The surface covered by the binder was a mostly helical patch, with a run of three glutamates beside a stretch of small and branched nonpolar side chains. It belonged to the target, an RNA polymerase sigma factor 70 region 4 type 2 domain-containing protein from Actinomycetota.

Target sequence: MSTLAQVIAALPEEERVVLTLFYLRSKTLNEIAGLLQVPESAVAAVLTSGRTRLTSTLVLSGLDSQR

Starting nanobody, numbered sequentially along the chain: QVQLQESGGGLVQAGGSLRLSCTTSGRIDGIRILSWFRQAPGEEREFVGAIKWITSRTDYADSVKGRFTISRDNAKNTFYLQMNSLKTEDTAVYYCAASTRPDGYGAEDFDYWGQGTQVTVSS

Co-folded model of the target and the binder:
Amino acid sequence: MSTLAQVIAALPEEERVVLTLFYLRSKTLNEIAGLLQVPESAVAAVLTSGRTRLTSTLVLSGLDSQR
Amino acid sequence: QVQLQESGGGLVQAGGSLRLSCTTSGRIDGIRILSWFRQAPGEEREFVGAIKWITSRTDYADSVKGRFTISRDNAKNTFYLQMNSLKTEDTAVYYCAASTRPDGYGAEDFDYWGQGTQVTVSS
């Protein structure tokens, strides 16, 4: 059984970093791009990929029913 | 499409240093991993090292750890391979490569490749 913390920890590092900055630290995509020294469009692509992978992992593991 | 172009190859004596450059262009916002590979005559392409584009985290093959360093300059859309303490065994054609996958360092994981630049290390 995977906890939410374990699912987040299993994400690729860049996805975990971008999700954390965007959702937990309330940074805009522009601010994140500046912090990471990459184009804003690259940040948006990683954010989208991270959300998709997180959602898919939670559905497959059944974690969405625990929260 | 992503375009990759290597430069900086040449002849260098053992113990010397050389810096390779790889310039990226095109639709680069989907890139996740930038990597260097090398190929000696009669051998398969060998992973040398990689940098995760977003986090700048690097990984290296054991044969080059401590001698080679990968870095990037996003203002120039360029990443580099700094090669120090070169050995004759480092002689090869060096390729830069890019992947849109978050993981995987096999040659088959990379969709975009440069044309290669020759590095020759003489004794």

All structures and binding outcomes here were computed, and none was measured.

At the start, binder Arg32 in CDR1 paired with target Glu14 and Glu15, and binder Arg57 in CDR2 with target Glu13. CDR2 residues Trp53, Ile54 and Thr55 supplied much of the packing. Each variant was built on the baseline, the best design so far, and its substitutions were kept only if it improved on that design.

Here I54Y with R57N lowered predicted binding. Binder Ile54 had rested against target Glu14, Val38 and Val46, while Arg57 had formed a salt bridge to Glu13. The variant could not be placed reliably. A bulky ring at 54 or the missing charge at 57 could have been responsible.

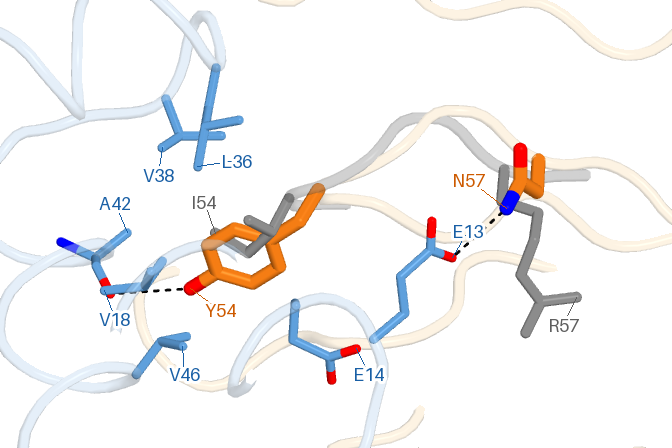
I54Y and R57N, with old side chains in gray, new ones in orange and target residues, including Glu13, Glu14, Val38 and Val46, in blue. These views use one predicted model apiece and draw its polar contacts as dashes; the discussion ignores those that don't recur across predictions.

Against the baseline, R57Y alone greatly lowered predicted affinity for the target. No dependable binding arrangement emerged. Tyrosine cannot supply the positive charge that had paired with target Glu13, suggesting that this salt bridge helped anchor CDR2.

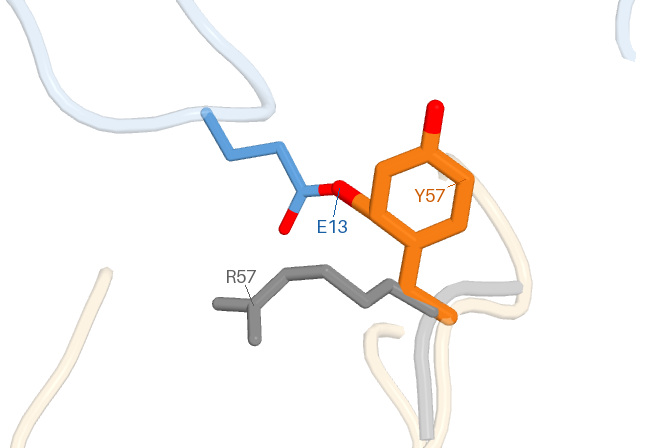
R57Y beside target Glu13.

According to the prediction, D29S with R32K made the binder far worse at holding the target. Binder Asp29 had hydrogen-bonded to target Ser41, and Arg32 had bridged Glu14 and Glu15. The new contacts were uncertain. Lysine kept the charge but may have spanned the glutamates less well than arginine's broad guanidinium group, although neither substitution was tested alone.

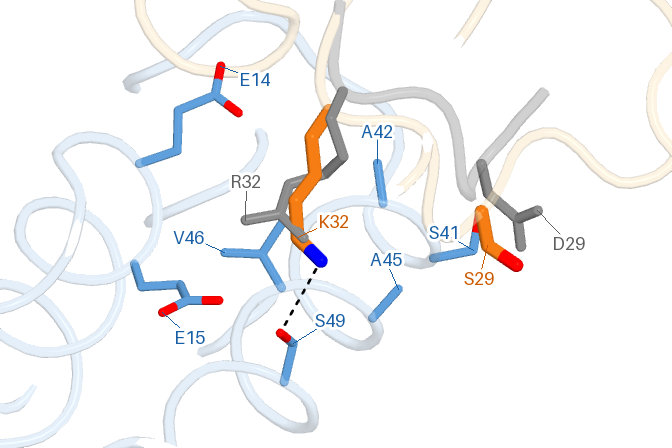
R32K and D29S near target Glu14, Glu15 and Ser41.

Here T55L raised predicted binding. Binder Thr55 had touched target Glu13 and Glu14, and leucine kept both while reaching Val17 and Leu36. The longer nonpolar side chain probably buried more of the hydrophobic surface next to the glutamates. Leu55 was carried into the new baseline.

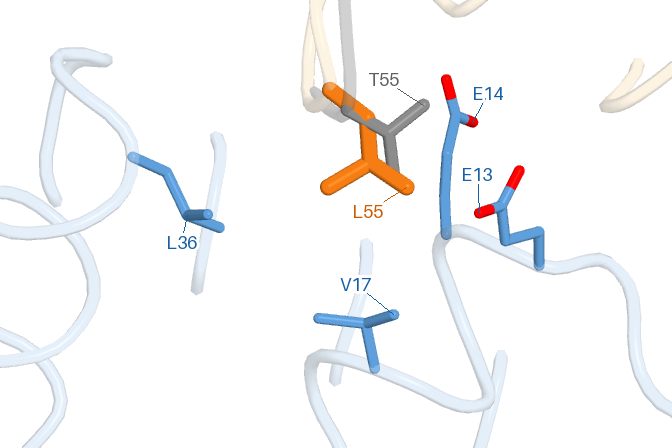
T55L with target Glu13, Glu14, Val17 and Leu36.

Relative to this baseline, R32I with W53F sharply lowered computed affinity. Binder Arg32 had paired with target Glu14 and Glu15, and Trp53 had covered Pro39 and Ala42. The variant's placement was unresolved. Leaving the glutamates without a positive partner was a plausible cost, inseparable here from the smaller ring at 53.

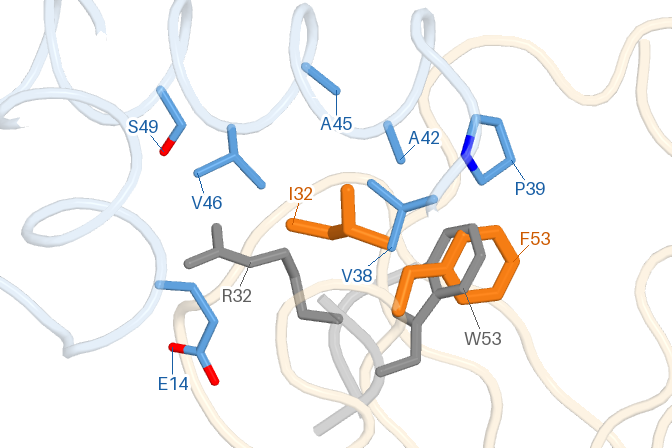
R32I and W53F near target Glu14, Pro39, Ala42 and Val46.

K52R with L55W was predicted to make the binder much worse at holding the target. In CDR2, Lys52 had only grazed target Glu14, whereas Leu55 had fitted against Glu13, Glu14, Val17 and Leu36. Tryptophan may have been too large for that site, but there was no trustworthy complex to confirm it.

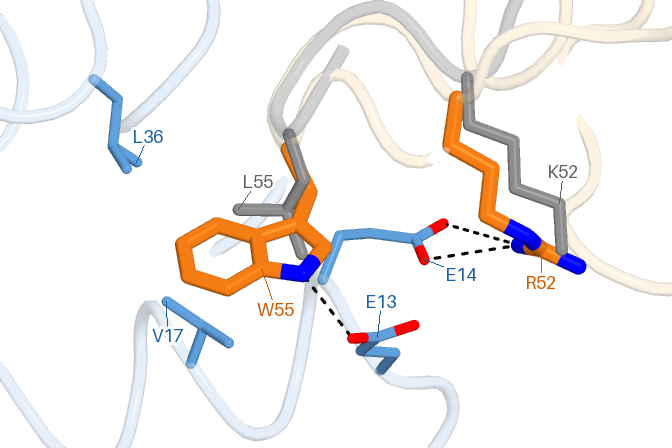
L55W and K52R with target Glu13, Glu14, Val17 and Leu36.

Here S56A with R101E raised modelled binding, and both joined the baseline. Neither binder position, 56 in CDR2 or 101 in CDR3, touched the target consistently before or after. Elsewhere, binder Arg32 lost contact with target Val46, and Ile54 with Ala42. The contacts did not explain the gain.

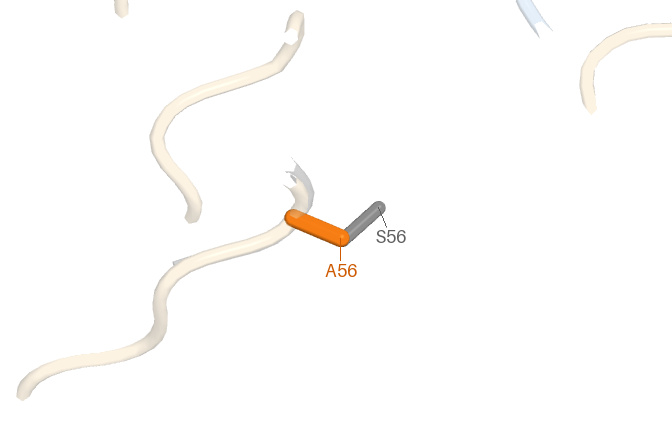
S56A, with no target residue near enough to be drawn.

Compared with the updated baseline, D29I with I54G greatly lowered expected affinity. Isoleucine at binder position 29 lacked the polar group to hydrogen-bond with target Ser41, and glycine at 54 removed the side chain that had lain against Glu14 and Val46. No clear binding mode remained, possibly because of lost packing or a more flexible CDR2.

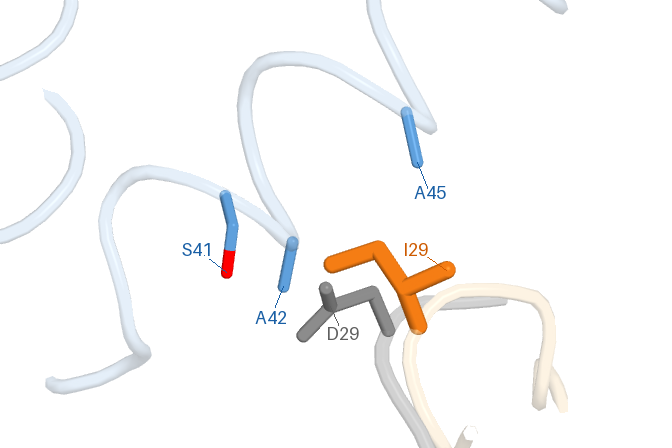
D29I laid onto the earlier design's pose, near target Ser41, Ala42 and Ala45.

According to the prediction, D29S with W53R made the binder better at holding the target. Binder Ser29 still touched target Ser41, without the hydrogen bond. Where Trp53 had covered Pro39 and Ala42, binder Arg53 only brushed those residues, Glu14 and Val38. Binder Ile54 gained a backbone hydrogen bond to target Glu14 and regained Ala42, and Arg32 regained Val46. Meanwhile, binder Leu55 lost target Leu36, and framework Arg72 lost a hydrogen bond to the Gln37 backbone.

Replacing the bulky indole may have let CDR2 settle against Glu14, though neither substitution was isolated. Both were carried forward. That serine was tolerated here also pointed to R32K as the likelier problem in their earlier pairing.

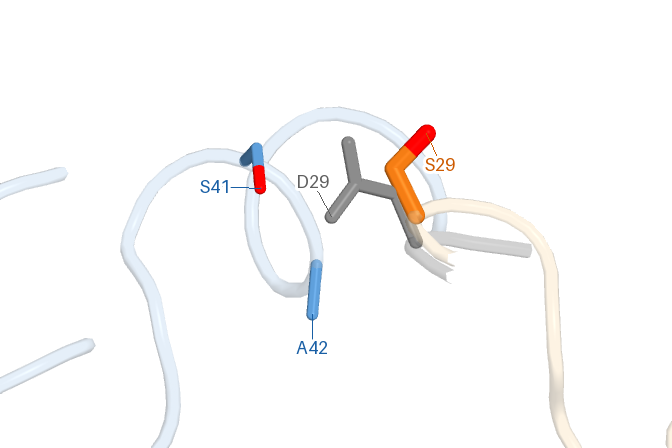
D29S beside target Ser41 and Ala42.

Here R53Q with L55Y strongly lowered predicted binding. Binder Gln53 made firmer contacts than arginine had, touching target Ala42 and forming a backbone hydrogen bond to Glu14. Binder Tyr55 kept Glu13 and Val17 but lost leucine's packing and backbone hydrogen bond with Glu14. That loss may have outweighed the additions at 53.

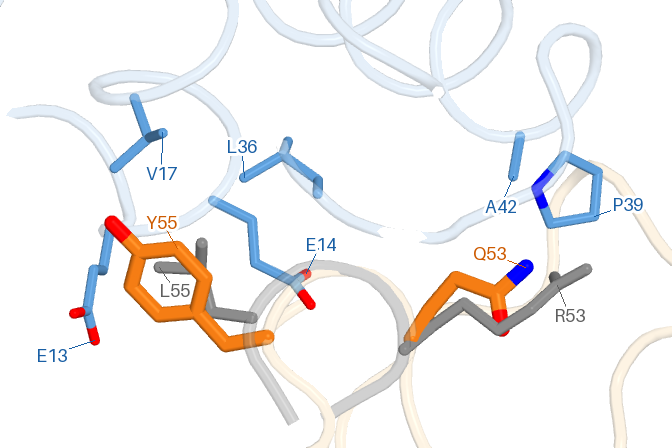
L55Y and R53Q near target Glu13, Glu14, Val17 and Ala42.

Against the baseline, R32L with R57Y greatly lowered computed affinity. The substitutions removed the binder's salt bridges to target Glu13, Glu14 and Glu15, and no credible complex was obtained. Neutral side chains seemed a poor match for this acidic run.

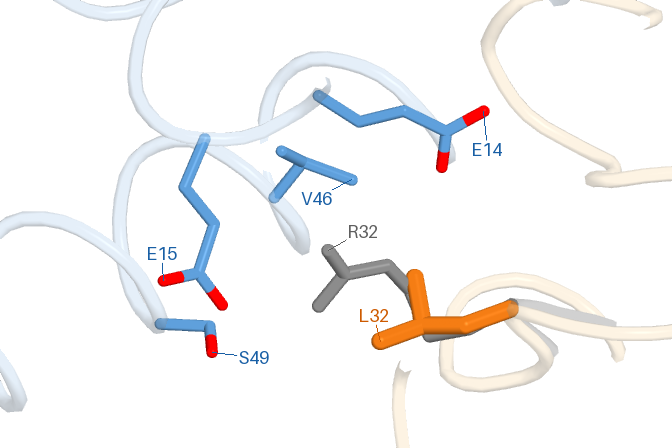
R32L laid onto the earlier design's pose, near target Glu14, Glu15 and Val46.

R53Y with L55T was predicted to make the binder worse at holding the target. Binder Tyr53 settled on target Val38, but Thr55 lacked leucine's contact with Val17 and its backbone hydrogen bond to Glu14. Binder Ile54 also lost its backbone bond to Glu14. New contacts from binder Arg32, Ile54 and Arg72, to target Glu14, Val38 and Gln37 respectively, apparently did not compensate.

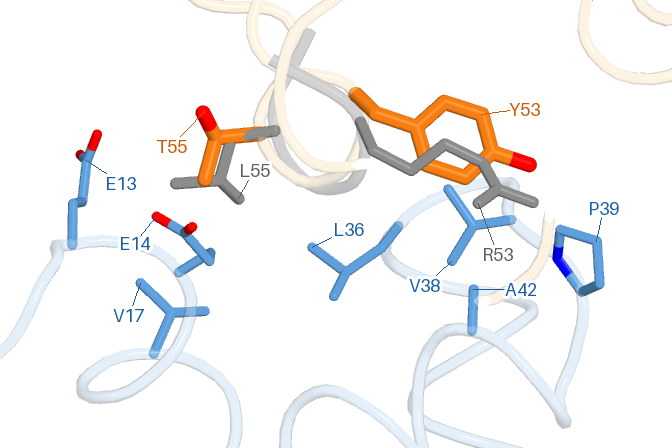
L55T and R53Y near target Glu13, Glu14, Val17 and Val38.

Here S29E with I54V lowered modelled binding. Binder Glu29 touched target Ser41 as serine had. Val54, one carbon smaller than isoleucine, kept its interactions with target Glu14 but no longer reached Ala42 or Val46. Binder Leu55 regained Leu36, yet the thinner packing at 54 plausibly mattered more.

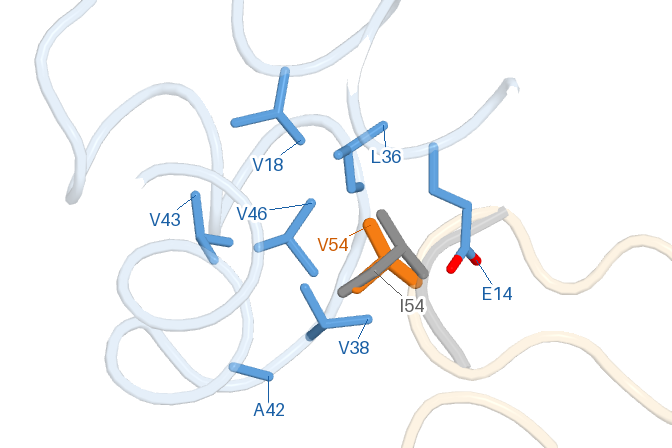
I54V with target Glu14, Val38, Ala42 and Val46.

Relative to the baseline, G30D with I54Y sharply lowered predicted affinity. In CDR1, Gly30 had skimmed target Ala45, and Asp30 found no lasting partner. Binder Tyr54 kept isoleucine's contacts and added Ala45, but the nanobody shifted. Its Asp103 moved onto target Pro12, while Ser29 left Ser41 and Arg32 stopped packing against Glu15 and Val46. The larger ring, or the loss of glycine's flexibility, may have displaced CDR1.

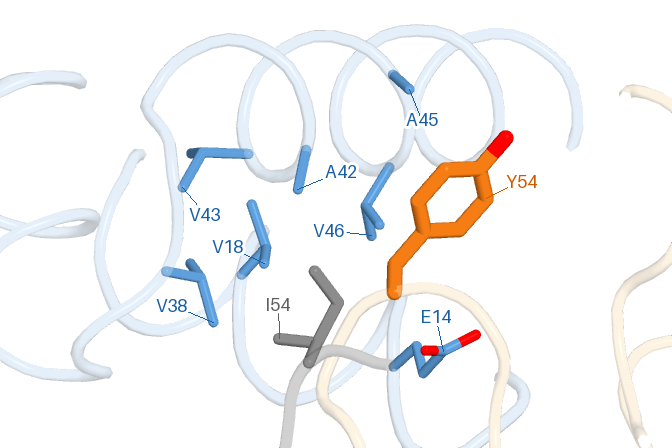
I54Y with target Glu14, Ala42, Ala45 and Val46.

According to the prediction, G30Y with K52H made the binder far worse at holding the target. Binder Tyr30 lay more fully on target Ala45, Ser29 gained a hydrogen bond to Ser41, and His52 stayed as marginal to Glu14 as lysine had been. However, binder Ile54 and Leu55 both lost their backbone hydrogen bonds to Glu14, suggesting that CDR2 was less well seated.

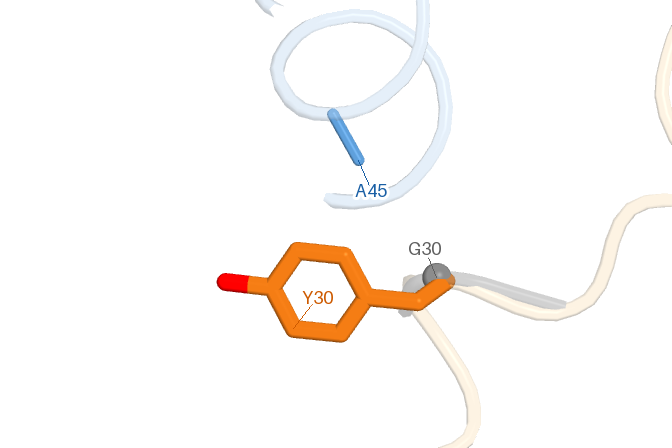
G30Y beside target Ala45.

Here K52H with D103F greatly lowered computed binding. In CDR3, Asp103 had scarcely reached target Pro12, whereas Phe103 lay against both Pro12 and the target's Arg53. Binder His52 again only grazed Glu14. These contacts did not account for the drop. Both variants carrying K52H fared badly, hinting that lysine's charge mattered near the glutamates.

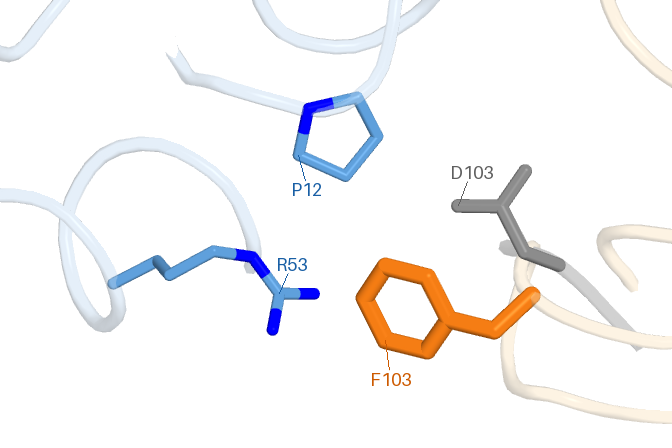
D103F with target Pro12 and Arg53.

Compared with the baseline, R32I with L55Y strongly lowered expected affinity. Binder Arg32 had paired with target Glu14 and Glu15, and Leu55 had fitted against Glu13, Glu14 and Val17. The new interface could not be defined. Lost charge and added bulk were both plausible causes, as in earlier variants at these positions.

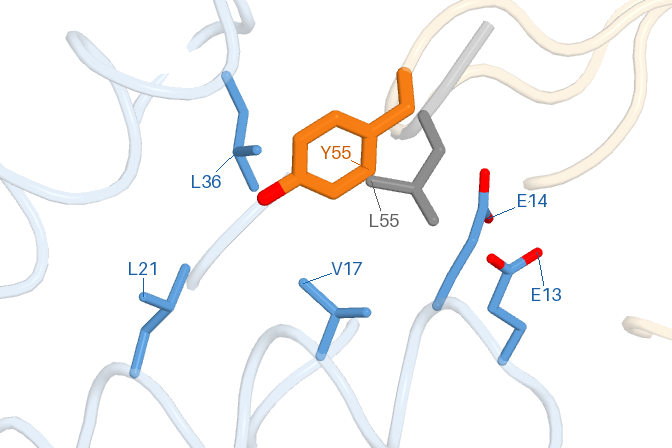
L55Y laid onto the earlier design's pose, near target Glu13, Glu14, Val17 and Leu36.

L55T with R57T was predicted to make the binder much worse at holding the target. This time binder Thr55 kept leucine's contacts and added a hydrogen bond to target Glu14, while Thr57 replaced the Glu13 salt bridge with a hydrogen bond. Binder Lys52 took up a salt bridge to Glu13 and packed against Glu14, and binder Arg53 gained a backbone bond to Glu14. Binder Arg32 lost its packing on Glu15 and its closeness to the target's like-charged Arg53. The contacts explained so large a drop poorly, though the result agreed with R57Y in suggesting that Arg57 was hard to replace.

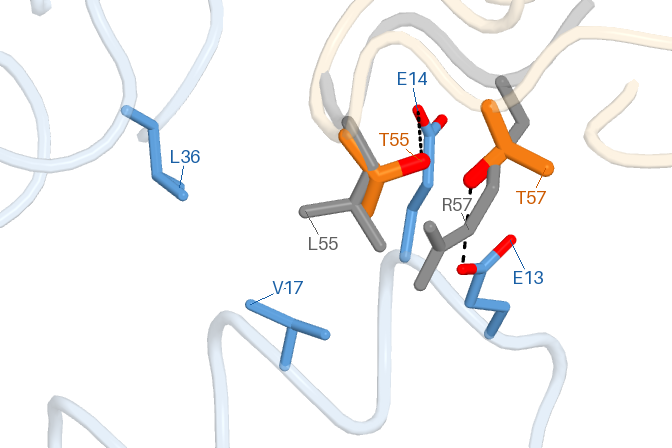
L55T and R57T with target Glu13, Glu14, Val17 and Leu36.

Here R53K with R57P sharply lowered predicted binding. Binder Arg53 had made only glancing contacts, whereas Arg57 had paired with target Glu13. The variant had no reliable placement. Proline removed that charge and may have distorted CDR2, making it the likelier cause.

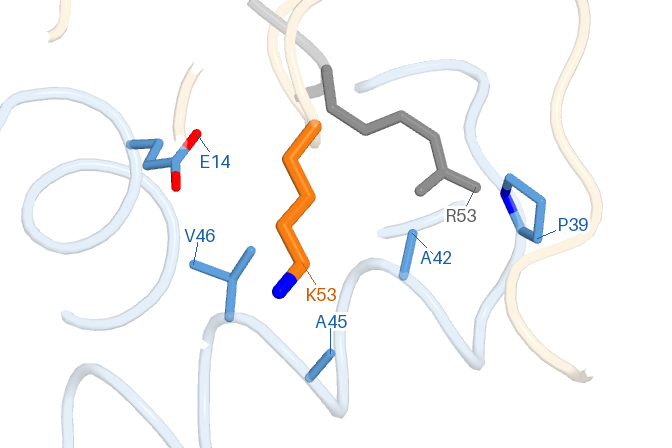
R53K near target Glu14, Pro39 and Ala42.

The best design overall carried D29S, W53R, T55L, S56A and R101E. It was predicted to bind far better than the starting nanobody, with moderate confidence in the modelled interface.

Final sequence: QVQLQESGGGLVQAGGSLRLSCTTSGRISGIRILSWFRQAPGEEREFVGAIKRILARTDYADSVKGRFTISRDNAKNTFYLQMNSLKTEDTAVYYCAASTEPDGYGAEDFDYWGQGTQVTVSS

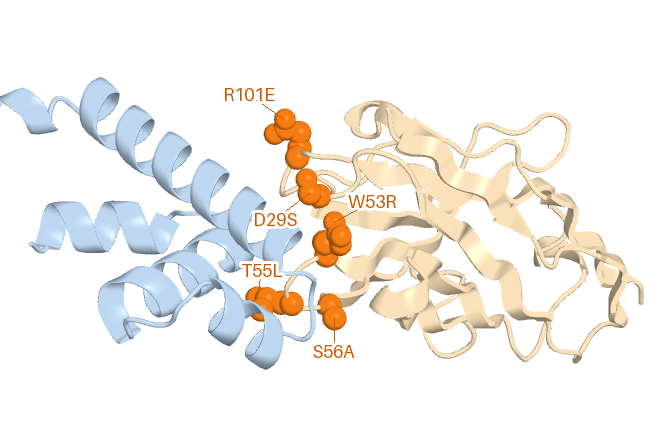
The final complex, with the target in pale blue, the binder in pale orange and side chains that differ from the start as orange spheres.

The predictions favored a binder that met the target's glutamates with arginines, at 32 for Glu14 and Glu15 and at 57 for Glu13, possibly helped by Lys52. They also favored medium-sized aliphatic side chains in CDR2: isoleucine at 54 against target Ala42 and Val46, and leucine at 55 reaching Val17, both with backbone hydrogen bonds to Glu14. At the rim, binder Ser29 met target Ser41, framework Asn74 met Gln37 and Pro39, and Pro102 met Pro12. Binder Ser29 with Arg53, and Ala56 with Glu101, were supported only as pairs.

The predictions disfavored variants that replaced Arg32, Arg57 or Lys52, shrank positions 54 or 55, put aromatic rings there, or enlarged Gly30, although most of that evidence came from paired substitutions. They favored keeping the arginine salt bridges and the fit of CDR2 around target Glu14 over adding contacts at the edges.